The target is Tubulin-specific chaperone A from Pezizales.

Target sequence: MPPPTPLSIKTSSVLRLIKEEASYHEETIQQKAAVEKLELEGADEYDLRQPRQVLEQTIVMAPAVRKQLHTALGALSEAMEAAPESESEENKEKAKRALDDGRKVLEEHGVPE

Starting minibinder sequence: MRHFESLEEIREAAREAAEELERRGKPQWAKRARRLYDRASEALAAGDDLDSFPAIEMREIMKQ

Computed backbone of the complex, before any changes:
Amino acid sequence: MPPPTPLSIKTSSVLRLIKEEASYHEETIQQKAAVEKLELEGADEYDLRQPRQVLEQTIVMAPAVRKQLHTALGALSEAMEAAPESESEENKEKAKRALDDGRKVLEEHGVPE
Amino acid sequence: MRHFESLEEIREAAREAAEELERRGKPQWAKRARRLYDRASEALAAGDDLDSFPAIEMREIMKQ
Repeated sequence: MPPPTPLSIKTSSVLRLIKEEASYHEETIQQKAAVEKLELEGADEYDLRQPRQVLEQTIVMAPAVRKQLHTALGALSEAMEAAPESESEENKEKAKRALDDGRKVLEEHGVPE
Repeated sequence: MRHFESLEEIREAAREAAEELERRGKPQWAKRARRLYDRASEALAAGDDLDSFPAIEMREIMKQ
């Protein structure tokens, strides 16, 4: 297995952040529905405390990951410009796809400031 | 604030936090910590670096 290059490392970082953003977004939807169901069922404050705390933390995670993604996209773009001619075409294609996908995520949600 | 220098440090901190949160009767937070352990383990196996990992979640877990 060849050693990873800076381009491939930055590509993997972007791909992981895309996956993590989607995971937190989906978790937020699911946890909101779960808390709402408990509230409608008349759950008391003791039973609601932990689910609400976890939900509040999850709500902030997707924007936080998008901020990290914005930084990682910049680093990947720089690594693409610095890539030597010896860099494999496979790595270059993966990096281009990761750039496109990461930019789409940010365009759909905006970059928090 | 606790500062992590490697994915291995995050993984070990998550394992410890999950055990402590279970002992303290916070099972939903412990579940979050165990998931973080699994994610860090997957990242290490893939050769990913620390920049791809959302350290803010670990910080929030440590506050519990």

All structures and effects on binding described here are computational predictions, not measurements.

## Design 1: G25N and D51S

Our model estimates that G25N with D51S leaves binding about unchanged. Both edits lie in binder loops. Position 25 only grazes target Gln50 as either glycine or asparagine, and Ser51 loses the marginal contact of Asp51 with target Gln68. A backbone hydrogen bond from binder Phe53 to that glutamine also disappears, apparently at little cost. The starting sequence remains the baseline.

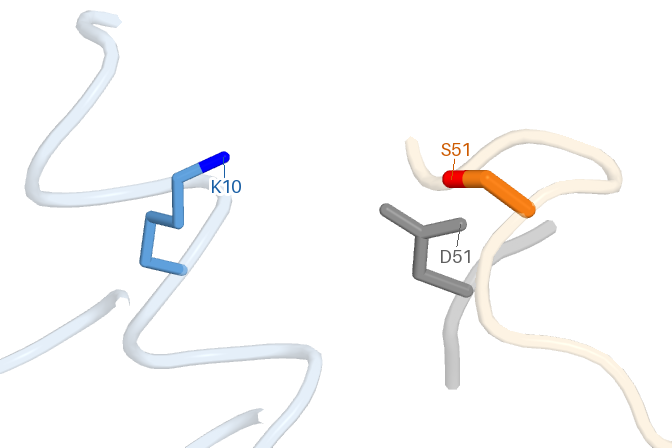
D51S is shown with target Lys10, with the old side chain in gray, the new one in orange and the target residue in blue. Dashes in these pictures mark polar contacts in a single prediction; the text counts only contacts that most of the models share.

## Design 2: Q28L and R32Q

In this binder, Q28L with R32Q, both in helix 2, is predicted to improve binding. Leu28 keeps the backbone hydrogen bond to target Gln50 and the packing against Gln50 and Pro51. Position 32 trades a salt bridge to target Glu27 and hydrogen bonds to Gln57 and Thr58 for contact with Val54, while binder Phe53 loses its backbone bond to target Gln68. Less polar side chains may suit this proline and valine surface, although neither edit can be credited alone. This design becomes the baseline.

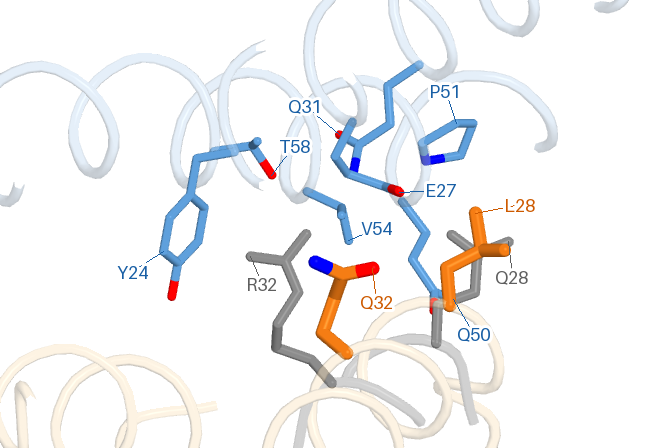
Q28L and R32Q are shown with target Glu27, Gln50, Pro51, Val54 and Thr58.

## Design 3: E42Y and F53N

If E42Y and F53N are tested together, the design is expected to fall behind the baseline. In helix 2, binder Glu42 forms a salt bridge with target Lys19 that neutral tyrosine cannot reproduce. In helix 3, Phe53 only brushes target Arg16. The variant cannot be placed reliably, so loss of the charge pair is only a possible cause. Neither edit is kept.

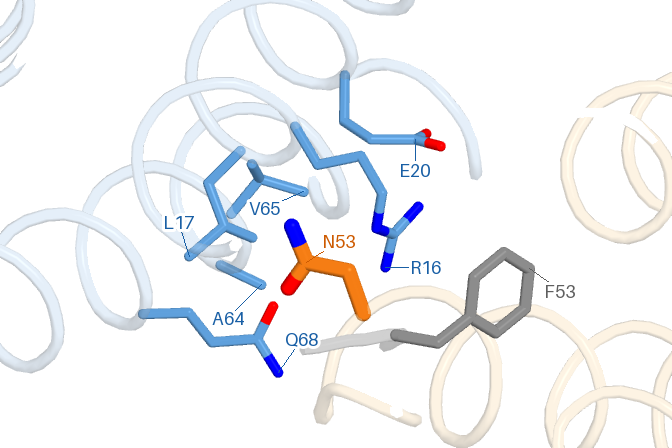
F53N is overlaid on the baseline pose near target Arg16, Glu20, Val65 and Gln68.

## Design 4: L28V and W29V

By our model's estimate, L28V with W29V greatly diminishes binding. In the baseline, Leu28 rests on target Gln50 and Pro51, and its helix 2 neighbour Trp29 spreads across target Gln50, Gln53, Val54 and Gln57. No dependable complex emerges, but valine is probably too short to cover this surface, and its branching is less favourable in a helix. The baseline stands.

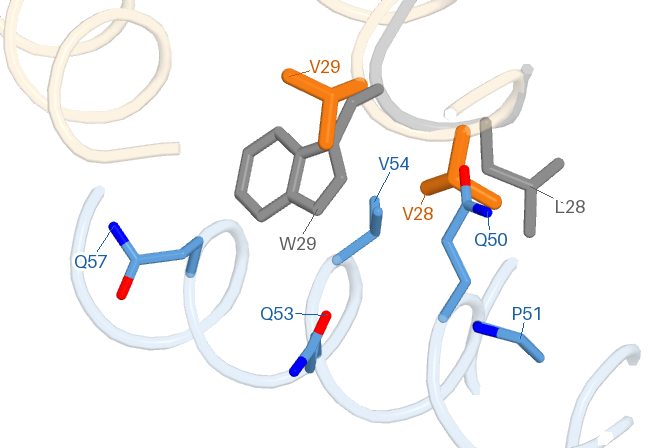
L28V and W29V are overlaid on the baseline pose with target Gln50, Pro51, Gln53, Val54 and Gln57.

## Design 5: A43S and E57W

In this binder, A43S with E57W reduces predicted binding. Ala43 in helix 2 sits against target Arg16, which serine hardly contacts. In helix 3, Trp57 retains the glutamate's packing with target Tyr24 and Met61, extends it to Gln57 and Thr58, and hydrogen bonds to Tyr24. Binder Arg35 also gains a hydrogen bond to target Ser23. These gains do not explain the decline, which may reflect looser packing at position 43. Both edits are dropped.

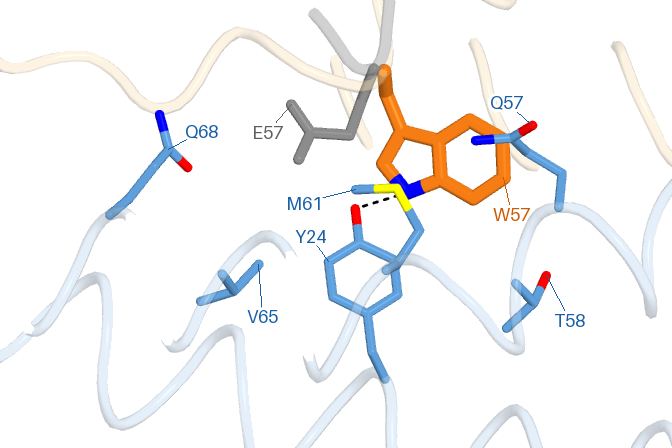
E57W is shown with target Tyr24, Gln57, Thr58 and Met61.

## Design 6: K26Y and E60H

A design carrying K26Y and E60H is predicted to finish far behind the baseline. Binder Lys26, in a loop, only skims target Gln50, as Glu60 in helix 3 does target Gln57. The variant's placement is uncertain, and these faint contacts do not account for so large a loss. The baseline is unchanged.

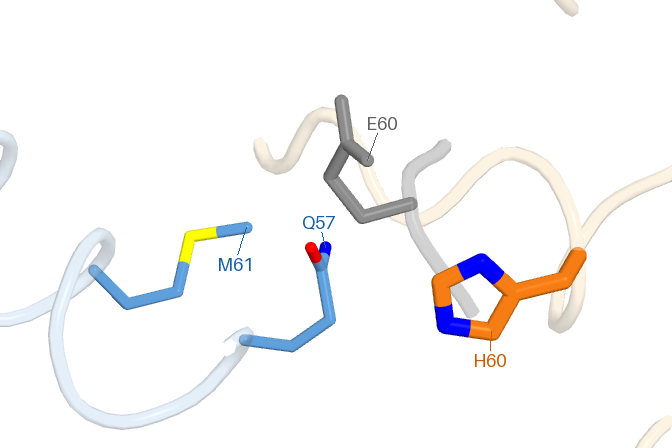
E60H is overlaid on the baseline pose beside target Gln57 and Met61.

## Design 7: L28R and W29Y

Our model estimates that L28R with W29Y sharply weakens binding. Arginine brings a charge where leucine lies against target Gln50 and Pro51. Tyrosine is aromatic but smaller than tryptophan, and may not span the target surface from Gln50 to Gln57. Without a trustworthy pose, either edit could be responsible, and neither is retained.

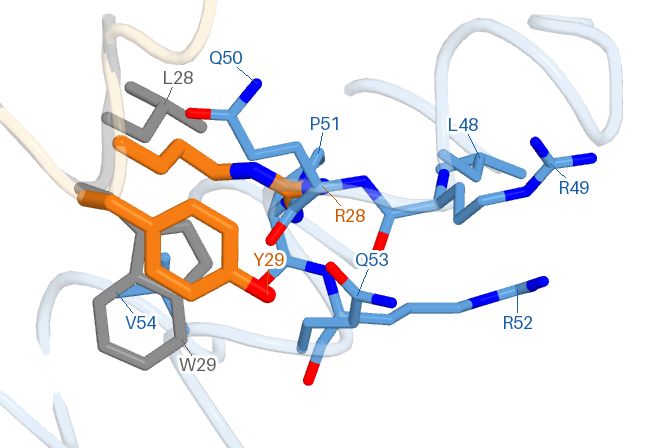
L28R and W29Y are overlaid on the baseline pose with target Gln50, Pro51, Gln53 and Val54.

## Design 8: E42I and F53L

In this binder, E42I with F53L is expected to reduce binding. Isoleucine removes the charge that pairs binder Glu42 with target Lys19, while leucine replaces a ring that only just reaches target Arg16. The new contacts are unresolved. As in design 3, the lost salt bridge may matter, but position 53 changes alongside it. The pair is set aside.

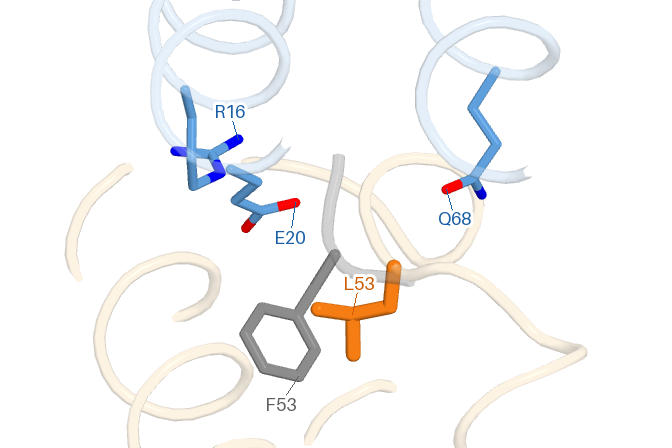
F53L is shown with target Arg16, Glu20 and Gln68.

## Design 9: Q32R and F53E

If Q32R and F53E are combined, predicted binding should trail the baseline. Restoring binder Arg32 recovers the salt bridge to target Glu27 and the hydrogen bonds to Gln57 and Thr58, at the expense of packing against Val54. Binder Glu53 hydrogen bonds to target Tyr24 and contacts Val65, but lies close to target Glu20. Repulsion between these acids, reversal of the earlier edit, or both could explain the loss. The baseline keeps Gln32 and Phe53.

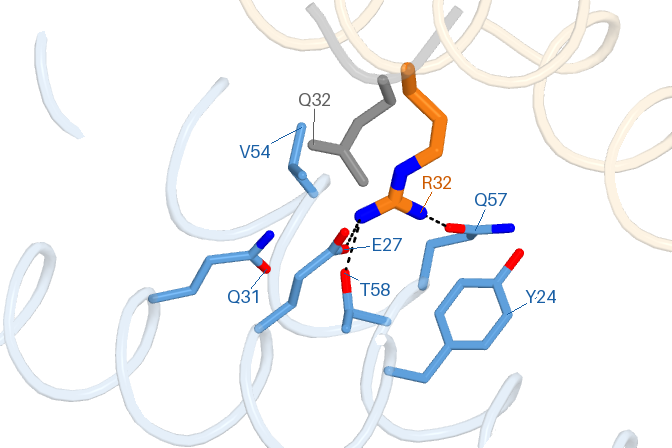
Q32R is shown with target Glu27, Val54, Gln57 and Thr58.

## Design 10: K26A and W29N

Our model indicates that K26A with W29N severely diminishes binding. Binder Lys26 has little contact to lose, whereas Trp29 covers target Gln50, Gln53, Val54 and Gln57. A small, polar asparagine is unlikely to replace that broad ring. No reliable pose confirms this, but it fits the valine and tyrosine results. Both edits are discarded.

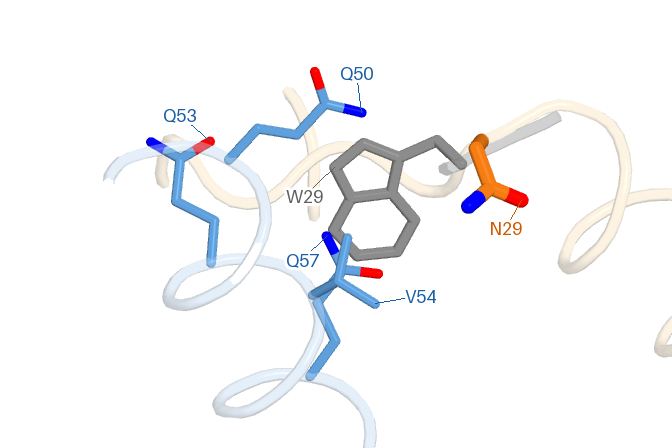
W29N is shown with target Gln50, Gln53, Val54 and Gln57.

## Design 11: R35Y and F53E

In this binder, R35Y with F53E lowers computed binding. Arg35 in helix 2 forms a salt bridge with target Glu27, and Phe53 lightly touches target Arg16. The variant has no well-defined pose, but removing a positive charge and adding a negative one plausibly suits the target's acidic Glu20 and Glu27 poorly. Neither edit carries forward.

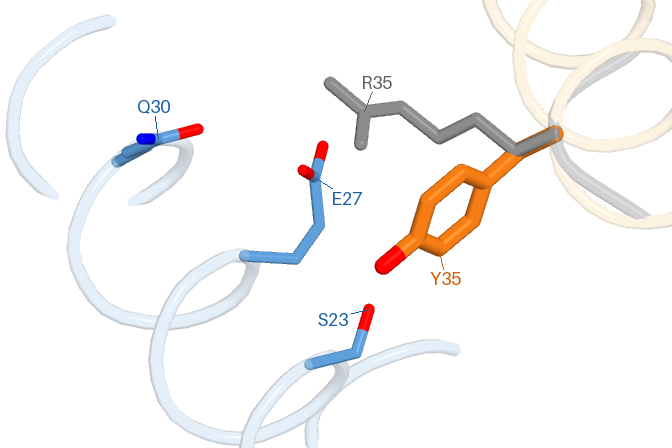
R35Y is overlaid on the baseline pose with target Ser23, Glu27 and Gln30.

## Design 12: L28P and S52T

With L28P and S52T, the design is expected to come out behind the baseline. Pro28 contacts target Gln50, Pro51 and Val54, but binder positions 28 and 29 both lose their backbone hydrogen bonds to Gln50. Proline lacks an amide hydrogen, which may explain part of this. In helix 3, Thr52 gives up the serine's hydrogen bonds to target Arg16 and merely grazes Gln68. The baseline is retained.

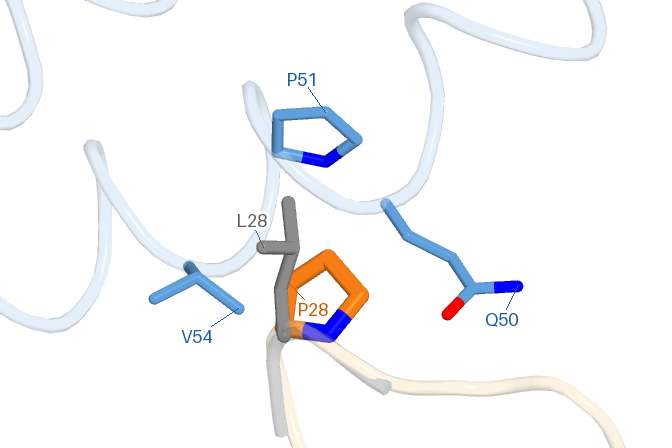
L28P is shown with target Gln50, Pro51 and Val54.

## Design 13: A43V and P54E

Our model estimates that A43V with P54E greatly reduces binding. Binder Ala43 lies against target Arg16, and Pro54 in helix 3 against target Gln68. Valine may crowd a site that fits a methyl group, while glutamate adds charge to a previously uncharged contact. Both ideas are tentative because the variant's placement is unreliable. The edits are dropped.

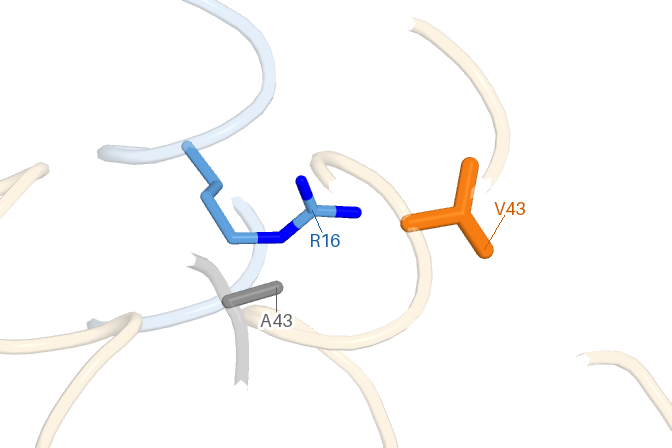
A43V is overlaid on the baseline pose beside target Arg16.

## Design 14: F53L and P54M

In this binder, F53L with P54M boosts predicted binding. Whereas Phe53 only brushes target Arg16, Leu53 settles against target Met61, Ala64, Val65 and Gln68. Position 54 leaves Gln68 for faint contact with target Arg16 and Glu20. Binder Trp29 gains a hydrogen bond to target Gln53, and binder Asp51 a salt bridge to Arg16.

Leucine appears well suited to this largely nonpolar patch. However, it also features in the predicted loss of design 8, so its benefit may depend on replacing the rigid proline next door or on avoiding Ile42. Both edits enter the baseline.

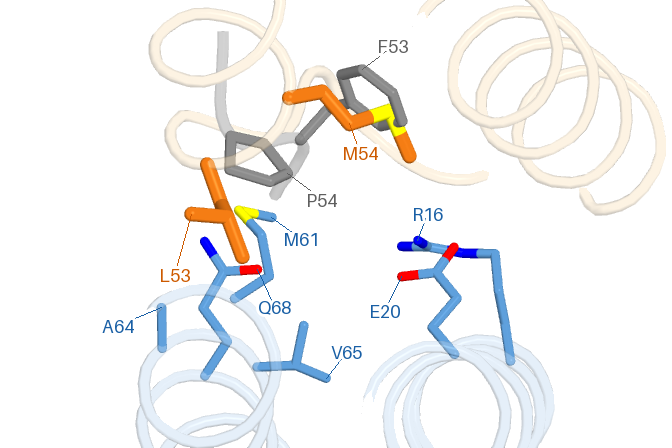
F53L and P54M are shown with target Arg16, Met61, Ala64, Val65 and Gln68, with the previous binder overlaid on the new pose.

## Design 15: L28W and D48K

If L28W and D48K are tested together, the design is predicted to fall far behind the baseline. Binder Asp48, in a loop, contacts target Ser13 and forms a salt bridge with Arg16, so lysine could turn attraction into repulsion. Tryptophan may also be too bulky for leucine's place on target Gln50 and Pro51. No credible pose separates these possibilities, and neither edit is kept.

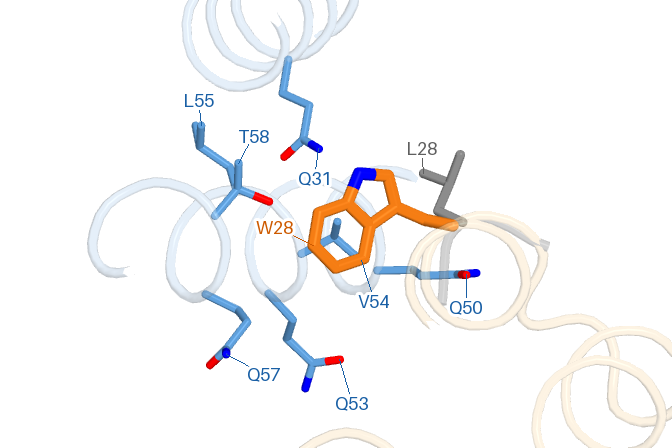
L28W is overlaid on the baseline pose with target Gln50, Gln53, Val54 and Gln57.

## Design 16: E5R and E42A

By our model's estimate, E5R with E42A strengthens binding. Binder loop position 5 has no persistent target contact before or after. Glu42 no longer pairs with target Lys19 in this baseline, so there is no salt bridge to lose, unlike in designs 3 and 8. Ala42 rests against target Arg16, and binder Gln32 gains hydrogen bonds to target Gln57 and Thr58. A small, helix-favouring alanine may seat helix 2 better, though an indirect effect of Arg5 is possible. This design becomes the baseline.

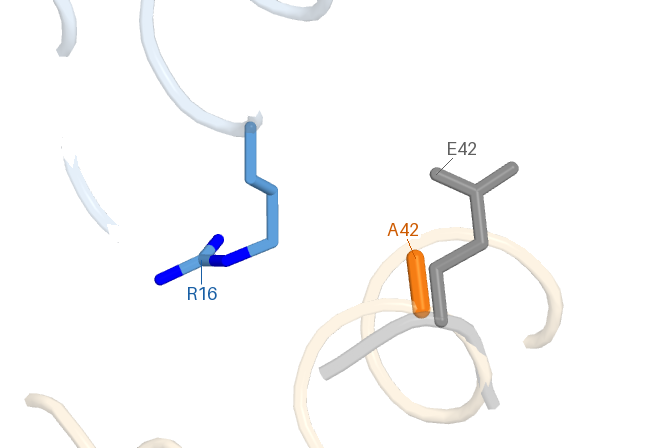
E42A is shown with target Arg16.

## Design 17: L28F and I61L

In this binder, L28F with I61L is predicted to reduce binding greatly. Phe28 keeps leucine's contacts with target Gln50 and Pro51, while position 61 in helix 3 loses a slight contact with target Gln57. Elsewhere, binder Trp29 and Gln32 lose hydrogen bonds to target Gln53 and Gln57, respectively, and binder Lys31 loses its salt bridge to target Glu27. The larger ring may displace helix 2, and a new hydrogen bond from binder Ser52 to target Gln68 seems not to compensate. The baseline stands.

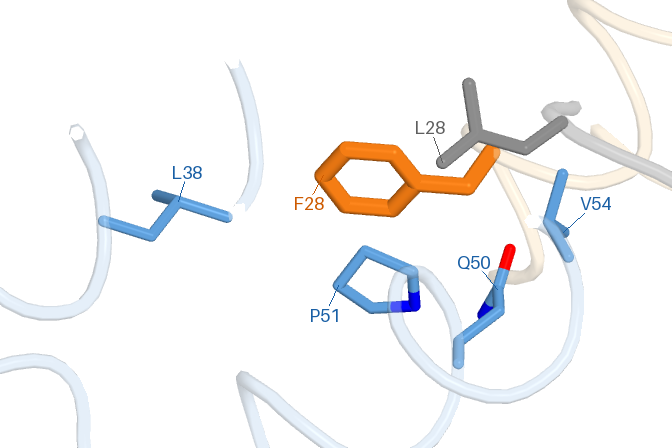
L28F is shown with target Leu38, Gln50, Pro51 and Val54.

## Design 18: L28R and D51H

A design with L28R and D51H is expected to come out far behind the baseline. Arg28 preserves the contacts with target Gln50 and Pro51, but His51 loses the aspartate's hydrogen bond to target Gln68. Binder Gln32 loses its bonds to target Gln57 and Thr58, and binder Arg35 its packing against target Tyr24, although binder Leu50 now meets target Arg16 and Leu17. This suggests a shift across the interface that either edit could cause. Neither is adopted.

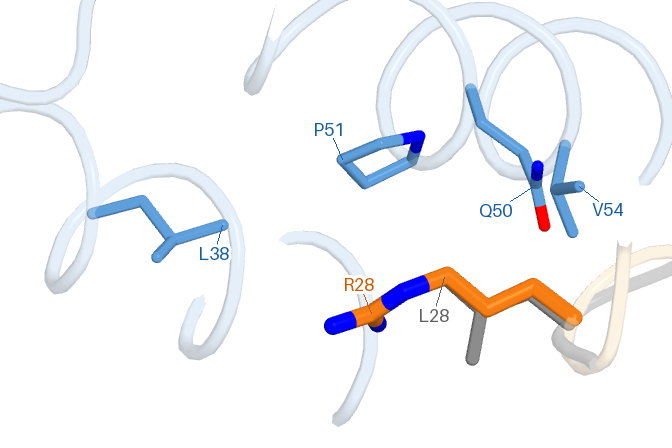
L28R is shown with target Leu38, Gln50, Pro51 and Val54.

## What the predictions favour

The best overall is design 16, which carries E5R, Q28L, R32Q, E42A, F53L and P54M. It is predicted to bind far better than the starting sequence, with a confidently modelled interface.

Final sequence: MRHFRSLEEIREAAREAAEELERRGKPLWAKQARRLYDRASAALAAGDDLDSLMAIEMREIMKQ

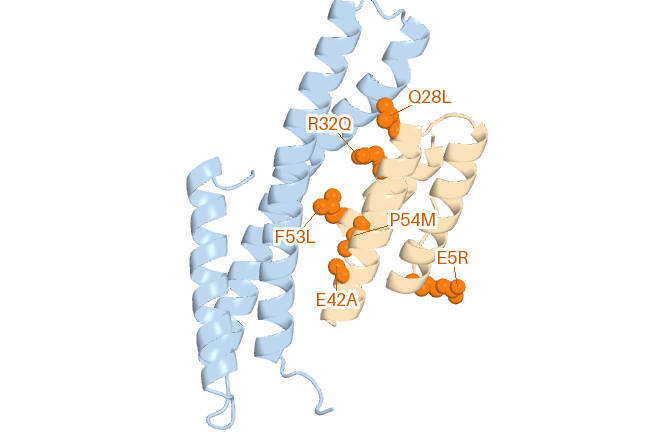
The final complex is shown with the target in pale blue, the binder in pale orange and side chains that differ from the start as orange spheres.

Because the edits come in pairs, preferences at single positions are inferences. The predictions favour a helix 2 anchored by Leu28 and Trp29, whose backbones hydrogen bond to target Gln50 and whose side chains cover the surface around target Pro51 and Val54. Neutral binder Gln32 adds packing and hydrogen bonds nearby. Positive side chains serve the target's acidic stretch, with binder Lys31 and Arg35 pairing with Glu27, and binder Arg39 with Glu20.

Target Arg16 appears to suit small alanines at binder positions 42 and 43 and an aspartate at 48. In helix 3, Leu53, accompanied by Met54, covers the target's Met61, Ala64 and Val65. Binder Asp51 and Glu57 flank it with hydrogen bonds to target Gln68 and Tyr24, respectively.

The predictions disfavour binders that replace Trp29, put valine, proline, arginine or a large aromatic at 28, enlarge Ala43, reverse the charge at 48 or place an acid at 53. They favour keeping the helix 2 contacts intact over gaining new ones elsewhere at their expense.